# Nanobody mutations against a hyacinth proteinase inhibitor

The target is Bowman-Birk type proteinase inhibitor A4 from Hyacinthus orientalis.

Target sequence: WPPVEGRPSCKRCGACTRMWPPEANRCVCDDIVPQCHEGCSKCEKVDTRSGKPLYQCQSFEYYNCAA

Starting nanobody, numbered sequentially: QVQLVESGGGLVQAGGSLRLSCAASGRTDSIYLMGWYRQAPGKQRELVAAITTRDIAFYGDFVKGRFTISRGNAKNTVYLQMNSLSVEDTAVYYCAAIDRYGSGTGYIGVDDVDYWGQGTQVTVSS

Co-folded model of the target and the binder:
Amino acid sequence: WPPVEGRPSCKRCGACTRMWPPEANRCVCDDIVPQCHEGCSKCEKVDTRSGKPLYQCQSFEYYNCAA
Amino acid sequence: QVQLVESGGGLVQAGGSLRLSCAASGRTDSIYLMGWYRQAPGKQRELVAAITTRDIAFYGDFVKGRFTISRGNAKNTVYLQMNSLSVEDTAVYYCAAIDRYGSGTGYIGVDDVDYWGQGTQVTVSS
């Protein structure tokens, strides 16, 4: 797995794998963002009432999850 | 208590398609995620696809865009559209549900699932 230092941040990690050590876990990030991070393999547009295009990364990726 | 009933499994030729259905009944108001896991003979059960009550979908890596999970109008039903099937997809497919008050909150490992269906066999012939 990639070094923890270089991982994208995620405020709300949703579903996560169960791996050991915990740094090996990949999660789906529940964050809705203006642009998916560069390492996202499945970036999907989310309909919002704002009219601005917003996205969610819908793949399992390595994140730094907020507590 | 929640009951999950799968349907739609069967025999299909390689390259073919199947659609699985799962209906949840009972005390379903606290279910936050429904999905599909599969188990081939001699292998561990693994995540195929899951969808939250906010319609956020996730897929296991092996799916590679071939499968699509969706929710029915009643939101107690999920579907798995499986396309481009290969022999490696042969397995028993289990419907699963995770309760927001369950022991595995936030995780999707096999041991984090709160309710399982009885499974439906999918067999892909060459």

All structures and binding effects here are computed, not measured.

## Ile56→Ala and Ile108→Phe

Hypothetically, would Ile56→Ala in CDR2 and Ile108→Phe in CDR3 make this nanobody worse at binding or better?

Result: Worse, by prediction. Neither version has a reliably modelled pose, so contacts cannot explain why. The starting nanobody remains the reference, the best design so far.

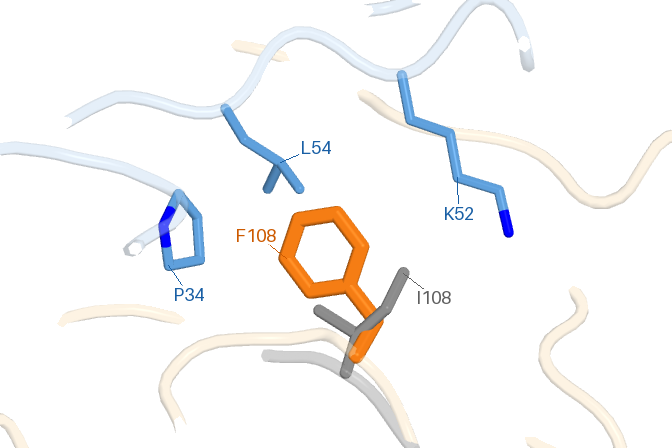
Ile108→Phe, with the old binder overlaid on the new pose, shows the old side chain in gray, the new in orange, and target Pro34, Lys52 and Leu54 in blue. Dashes in these pictures mark polar contacts in a single prediction; only those that persist from model to model count as bonds in the text.

## Thr105→Pro

Compare the Thr105→Pro variant with the reference: which is predicted to bind more tightly?

Result: The variant, which becomes the reference. The binder now has a credible pose, with its Pro105 against target Cys13 and Cys16. Proline restricts the backbone and may steady CDR3 in a suitable shape.

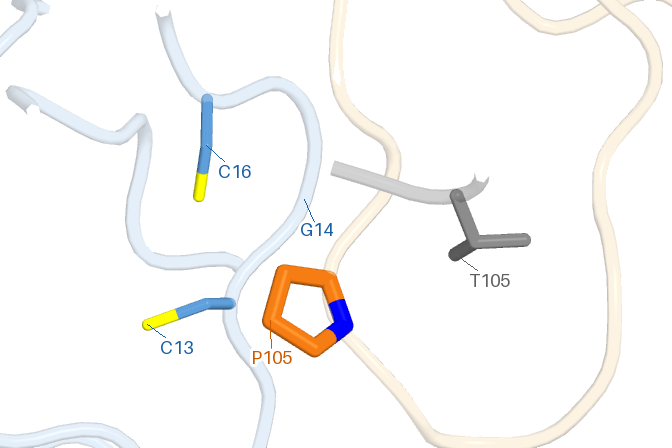
Thr105→Pro, with the old binder overlaid on the new pose, near target Cys13, Gly14 and Cys16.

## Phe58→Glu and Gly106→Val

Which prediction fits Phe58→Glu with Gly106→Val: stronger binder, weaker binder, or no change?

Result: Stronger binder, by a large predicted margin; both mutations carry forward. Binder Glu58 keeps phenylalanine's contacts with target Thr17 and Phe60 and adds a salt bridge to target Arg26. Binder Val106 retains the backbone hydrogen bonds to target Gly14 and Cys16 and also rests against that glycine. Binder Tyr32 and Arg54 gain hydrogen bonds too. Charge pairing and a closer fit may both help, but this design cannot separate them.

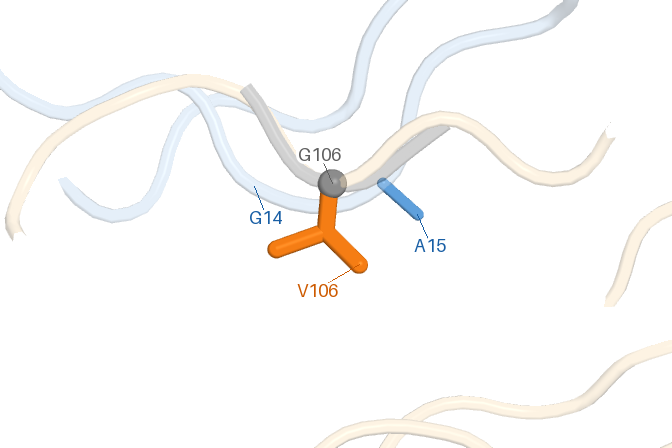
Gly106→Val beside target Gly14 and Ala15.

## Ala57→Thr and Glu58→Phe

Might the variant with Ala57→Thr and Glu58→Phe be expected to bind more poorly?

Result: No; predicted binding is similar, and the reference stays. Binder position 57 only grazes target Phe60 either way. Binder Phe58 still meets target Thr17 and Phe60 but cannot form the salt bridge to Arg26. A new contact between binder Ile108 and target Cys16 might compensate, though the contacts do not clearly explain the tie.

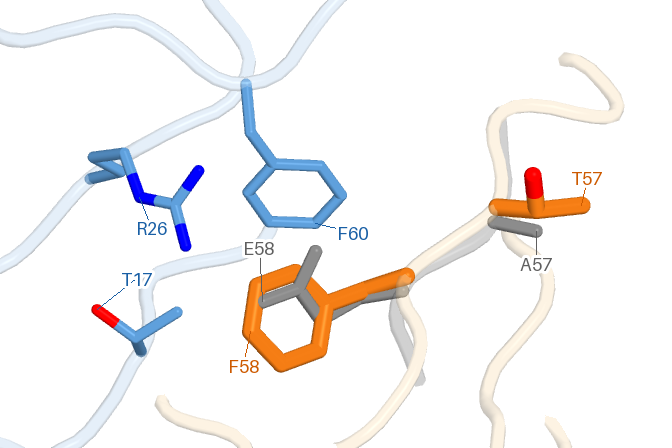
Glu58→Phe and Ala57→Thr with target Thr17, Arg26 and Phe60.

## Glu58→Gln and Ile108→Val

Would Glu58→Gln with Ile108→Val make modelled binding worse or better?

Result: Worse, so neither is kept. The binder's neutral Gln58 loses the salt bridge to target Arg26, and its shorter Val108 loses the backbone hydrogen bond to target Cys16. Both give up target Thr17, while binder Arg54 loses its salt bridge to target Asp30. Either mutation could be responsible.

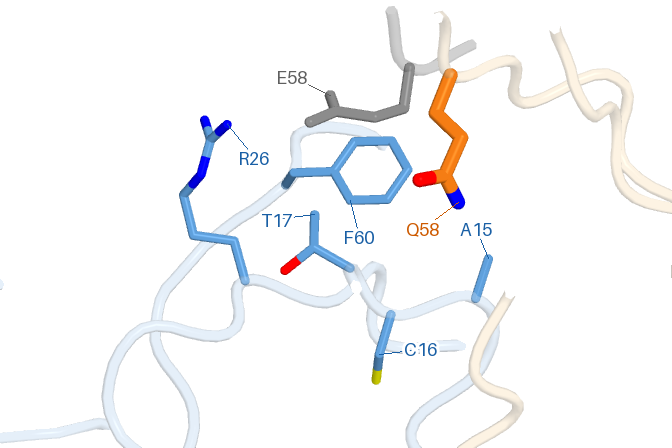
Glu58→Gln near target Thr17, Arg26 and Phe60.

## Thr52→Val and Pro105→Tyr

Which is expected to bind more tightly, the reference or the variant with Thr52→Val and Pro105→Tyr?

Result: The reference, which stays. Binder Val52, like threonine, only brushes the target. Binder Tyr105 keeps target Cys13 and Cys16 but trades Cys65 for Gly14, and binder Tyr32 loses its hydrogen bond to target Asp30. Losing proline's rigidity may matter, though that mutation is not isolated.

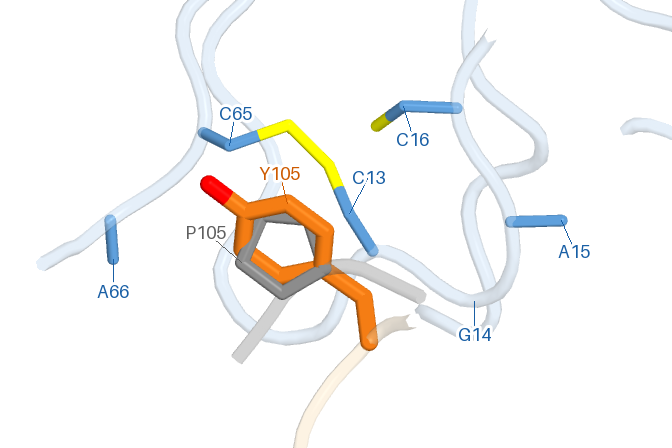
Pro105→Tyr among target Cys13, Gly14, Cys16 and Cys65.

## Thr52→Ile and Ile56→Val

Where do Thr52→Ile and Ile56→Val together belong: predicted stronger binder, weaker binder, or no change?

Result: A slightly stronger binder in the model, and the new reference. Where threonine only skims target Ala15, binder Ile52 reaches target Val28. Binder Val56 holds on to target Val28, Gln58 and Phe60 and adds Ser59. Better nonpolar cover of target Val28 may explain the pair's small gain, although hydrogen bonds also shift elsewhere.

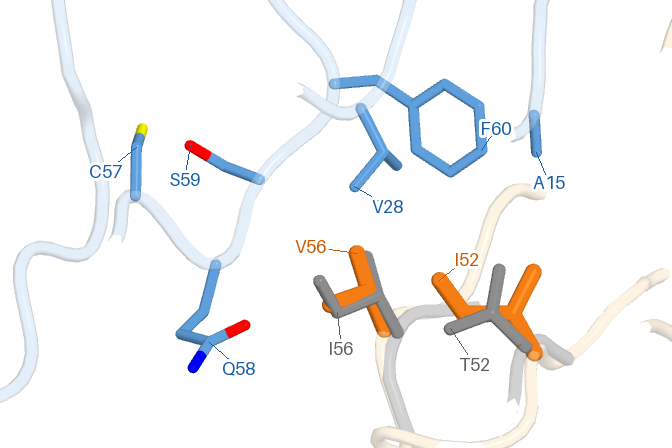
Ile56→Val and Thr52→Ile with target Ala15, Val28, Gln58, Ser59 and Phe60.

## Leu33→Trp and Glu58→Asp

Might Leu33→Trp in CDR1, together with Glu58→Asp, be expected to weaken binding?

Result: Yes, far poorer binding is expected, and neither is kept. Binder Trp33 presses against target Ala15 and Phe60, where leucine hardly makes contact. Binder Asp58 still pairs with target Arg26 but loses Thr17, and binder Val56 leaves target Val28 and Ser59. Tryptophan's bulk, aspartate's shorter reach, or both may unsettle CDR2.

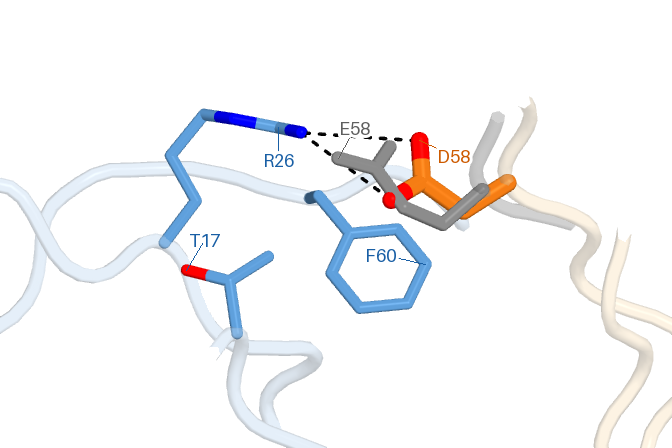
Glu58→Asp beside target Thr17, Arg26 and Phe60.

## Ile108→Thr

Hypothetically, would Ile108→Thr make binding worse or better?

Result: Worse, as computed, so isoleucine stays. Binder Thr108 keeps the backbone pairing with target Cys16 and adds a hydrogen bond to that backbone, but no longer lies against target Thr17. The polar bond apparently does not repay the lost nonpolar contact.

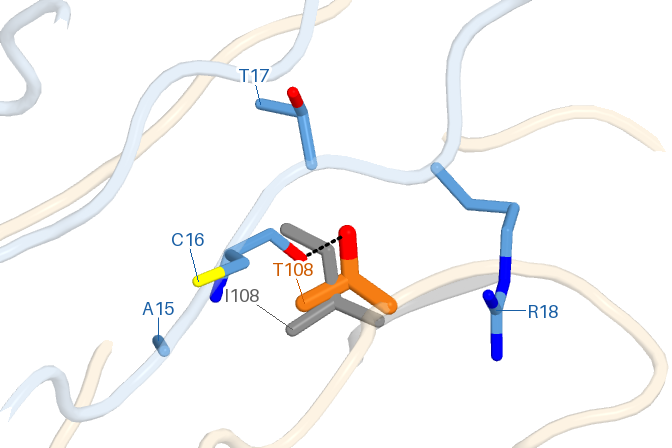
Ile108→Thr alongside target Ala15, Cys16, Thr17 and Arg18.

## Tyr107→Asp

Compare the Tyr107→Asp variant with the reference: which has the tighter predicted binding?

Result: The reference, by far, so it stands. Binder Tyr107 lies against target Cys16 and Arg18. Aspartate forms a salt bridge with that arginine but abandons the cysteine, while binder Arg54 and Arg100 lose hydrogen bonds. The broad ring seems more valuable here than a matching charge.

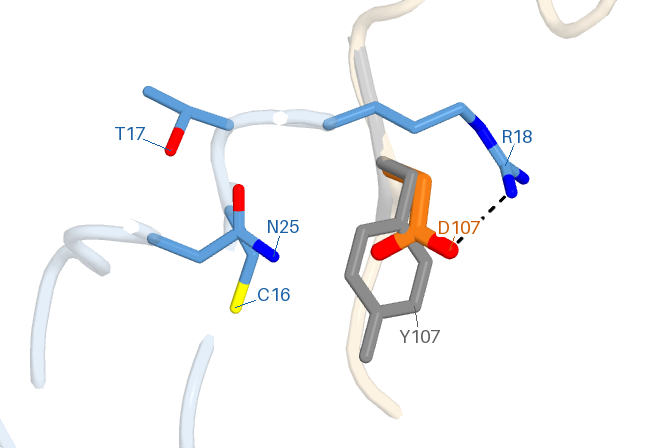
Tyr107→Asp with target Cys16, Thr17, Arg18 and Asn25.

## Glu58→Phe

Which prediction suits Glu58→Phe alone: stronger binder, weaker binder, or no change?

Result: A weaker binder is predicted, so glutamate stays. Binder Phe58 preserves contact with target Thr17 and Phe60 but loses the salt bridge to Arg26, suggesting that the charge pair helps. The earlier tie involves Ala57→Thr and a different reference, so the benefit may depend on neighbouring residues.

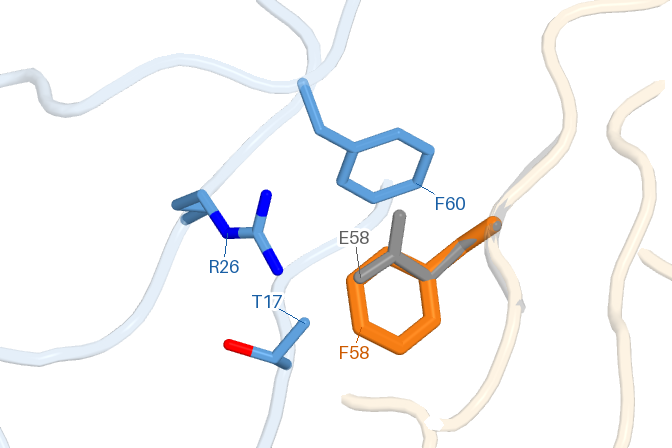
Glu58→Phe near target Thr17, Arg26 and Phe60.

## Glu58→Val and Gly102→Tyr

Might the variant with Glu58→Val and Gly102→Tyr be expected to bind more poorly?

Result: Yes, poorer binding is expected, and the reference holds. Binder Val58 keeps target Phe60 but loses Thr17 and Arg26. Binder Tyr102 finds no stable partner, whereas glycine grazes target Arg12. The losses at position 58 are a plausible cause, but replacing a flexible glycine could also contribute.

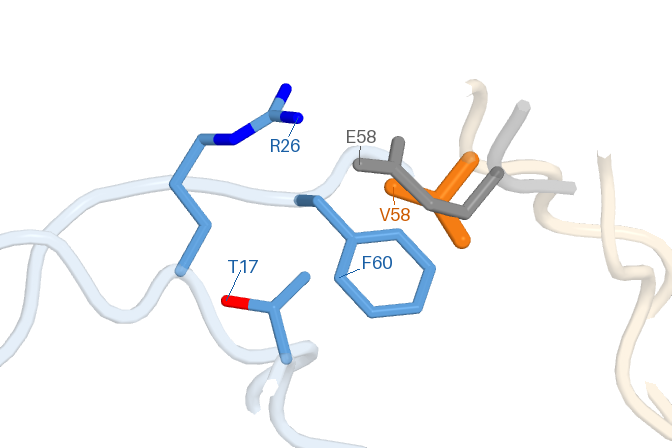
Glu58→Val with target Thr17, Arg26 and Phe60.

## Val106→Met

Would Val106→Met make predicted binding worse or better?

Result: Worse, so valine stays. The backbone hydrogen bonds to target Gly14 and Cys16 persist. However, binder Tyr32 loses target Gly14, and binder Arg100 loses its bonds to target Cys13 and Asp30. The longer side chain may disturb its neighbours.

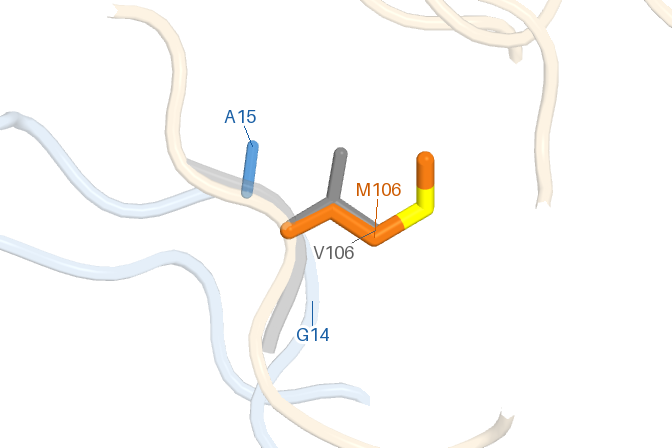
Val106→Met beside target Gly14 and Ala15.

## Ile52→Tyr and Gly109→Thr

Which is predicted to bind more tightly, the reference or the variant with Ile52→Tyr and Gly109→Thr?

Result: The reference, by a wide margin, so neither is kept. In the reference, binder Ile52 meets target Val28 and binder Gly109 skims target Arg18. The variant cannot be placed reliably, so its contacts are unknown. Crowding by either larger side chain is one possibility.

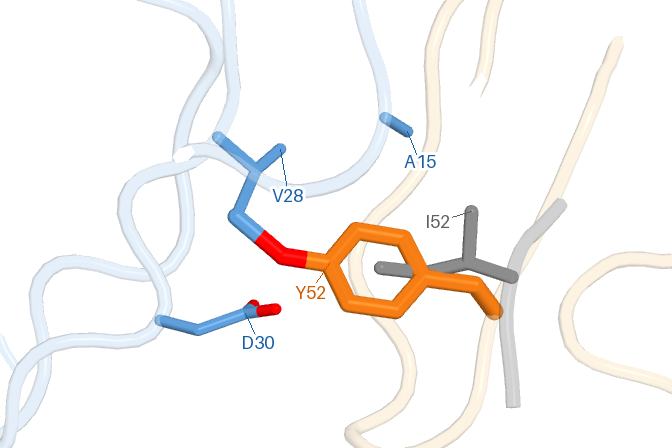
Ile52→Tyr with target Ala15, Val28 and Asp30.

## What this target wants from a binder

The best design carries Thr52→Ile, Ile56→Val, Phe58→Glu, Thr105→Pro and Gly106→Val. It has a confidently modelled interface and is predicted to bind far better than the start.

Final sequence: QVQLVESGGGLVQAGGSLRLSCAASGRTDSIYLMGWYRQAPGKQRELVAAIITRDVAEYGDFVKGRFTISRGNAKNTVYLQMNSLSVEDTAVYYCAAIDRYGSGPVYIGVDDVDYWGQGTQVTVSS

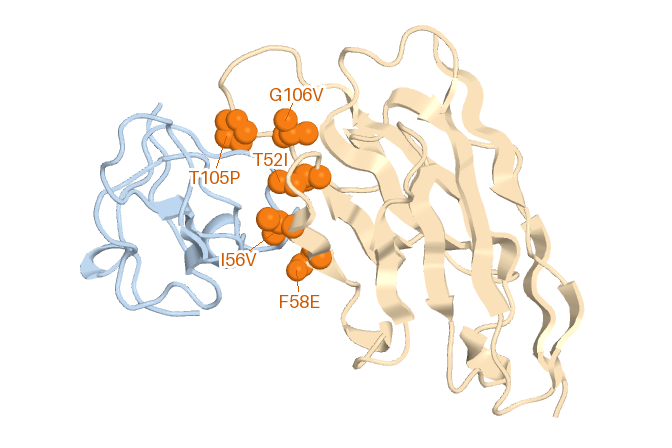
The final complex, with the target pale blue, the binder pale orange and side chains that differ from the start as orange spheres.

The predictions favor a CDR3 whose backbone pairs with target Gly14 and Cys16, with rigid proline at 105, compact valine at 106, aromatic tyrosine at 107 and nonpolar isoleucine at 108. In CDR2, they favor Glu58, which reaches target Thr17, Arg26 and Phe60, and slightly prefer aliphatic Ile52 and Val56 together over target Val28.

Around this core, binder Tyr32 covers target Gly14 and Ala15, binder Arg54 and Arg100 pair with target Asp30, and binder Asp112 pairs with target Arg18; these positions are never varied.

The predictions argue against trading side-chain packing for a polar bond at binder positions 107 and 108, or lengthening the side chain at 106. Bulky aromatics at 33, 52, 102 and 105 also fare poorly, though each is tested only alongside another mutation.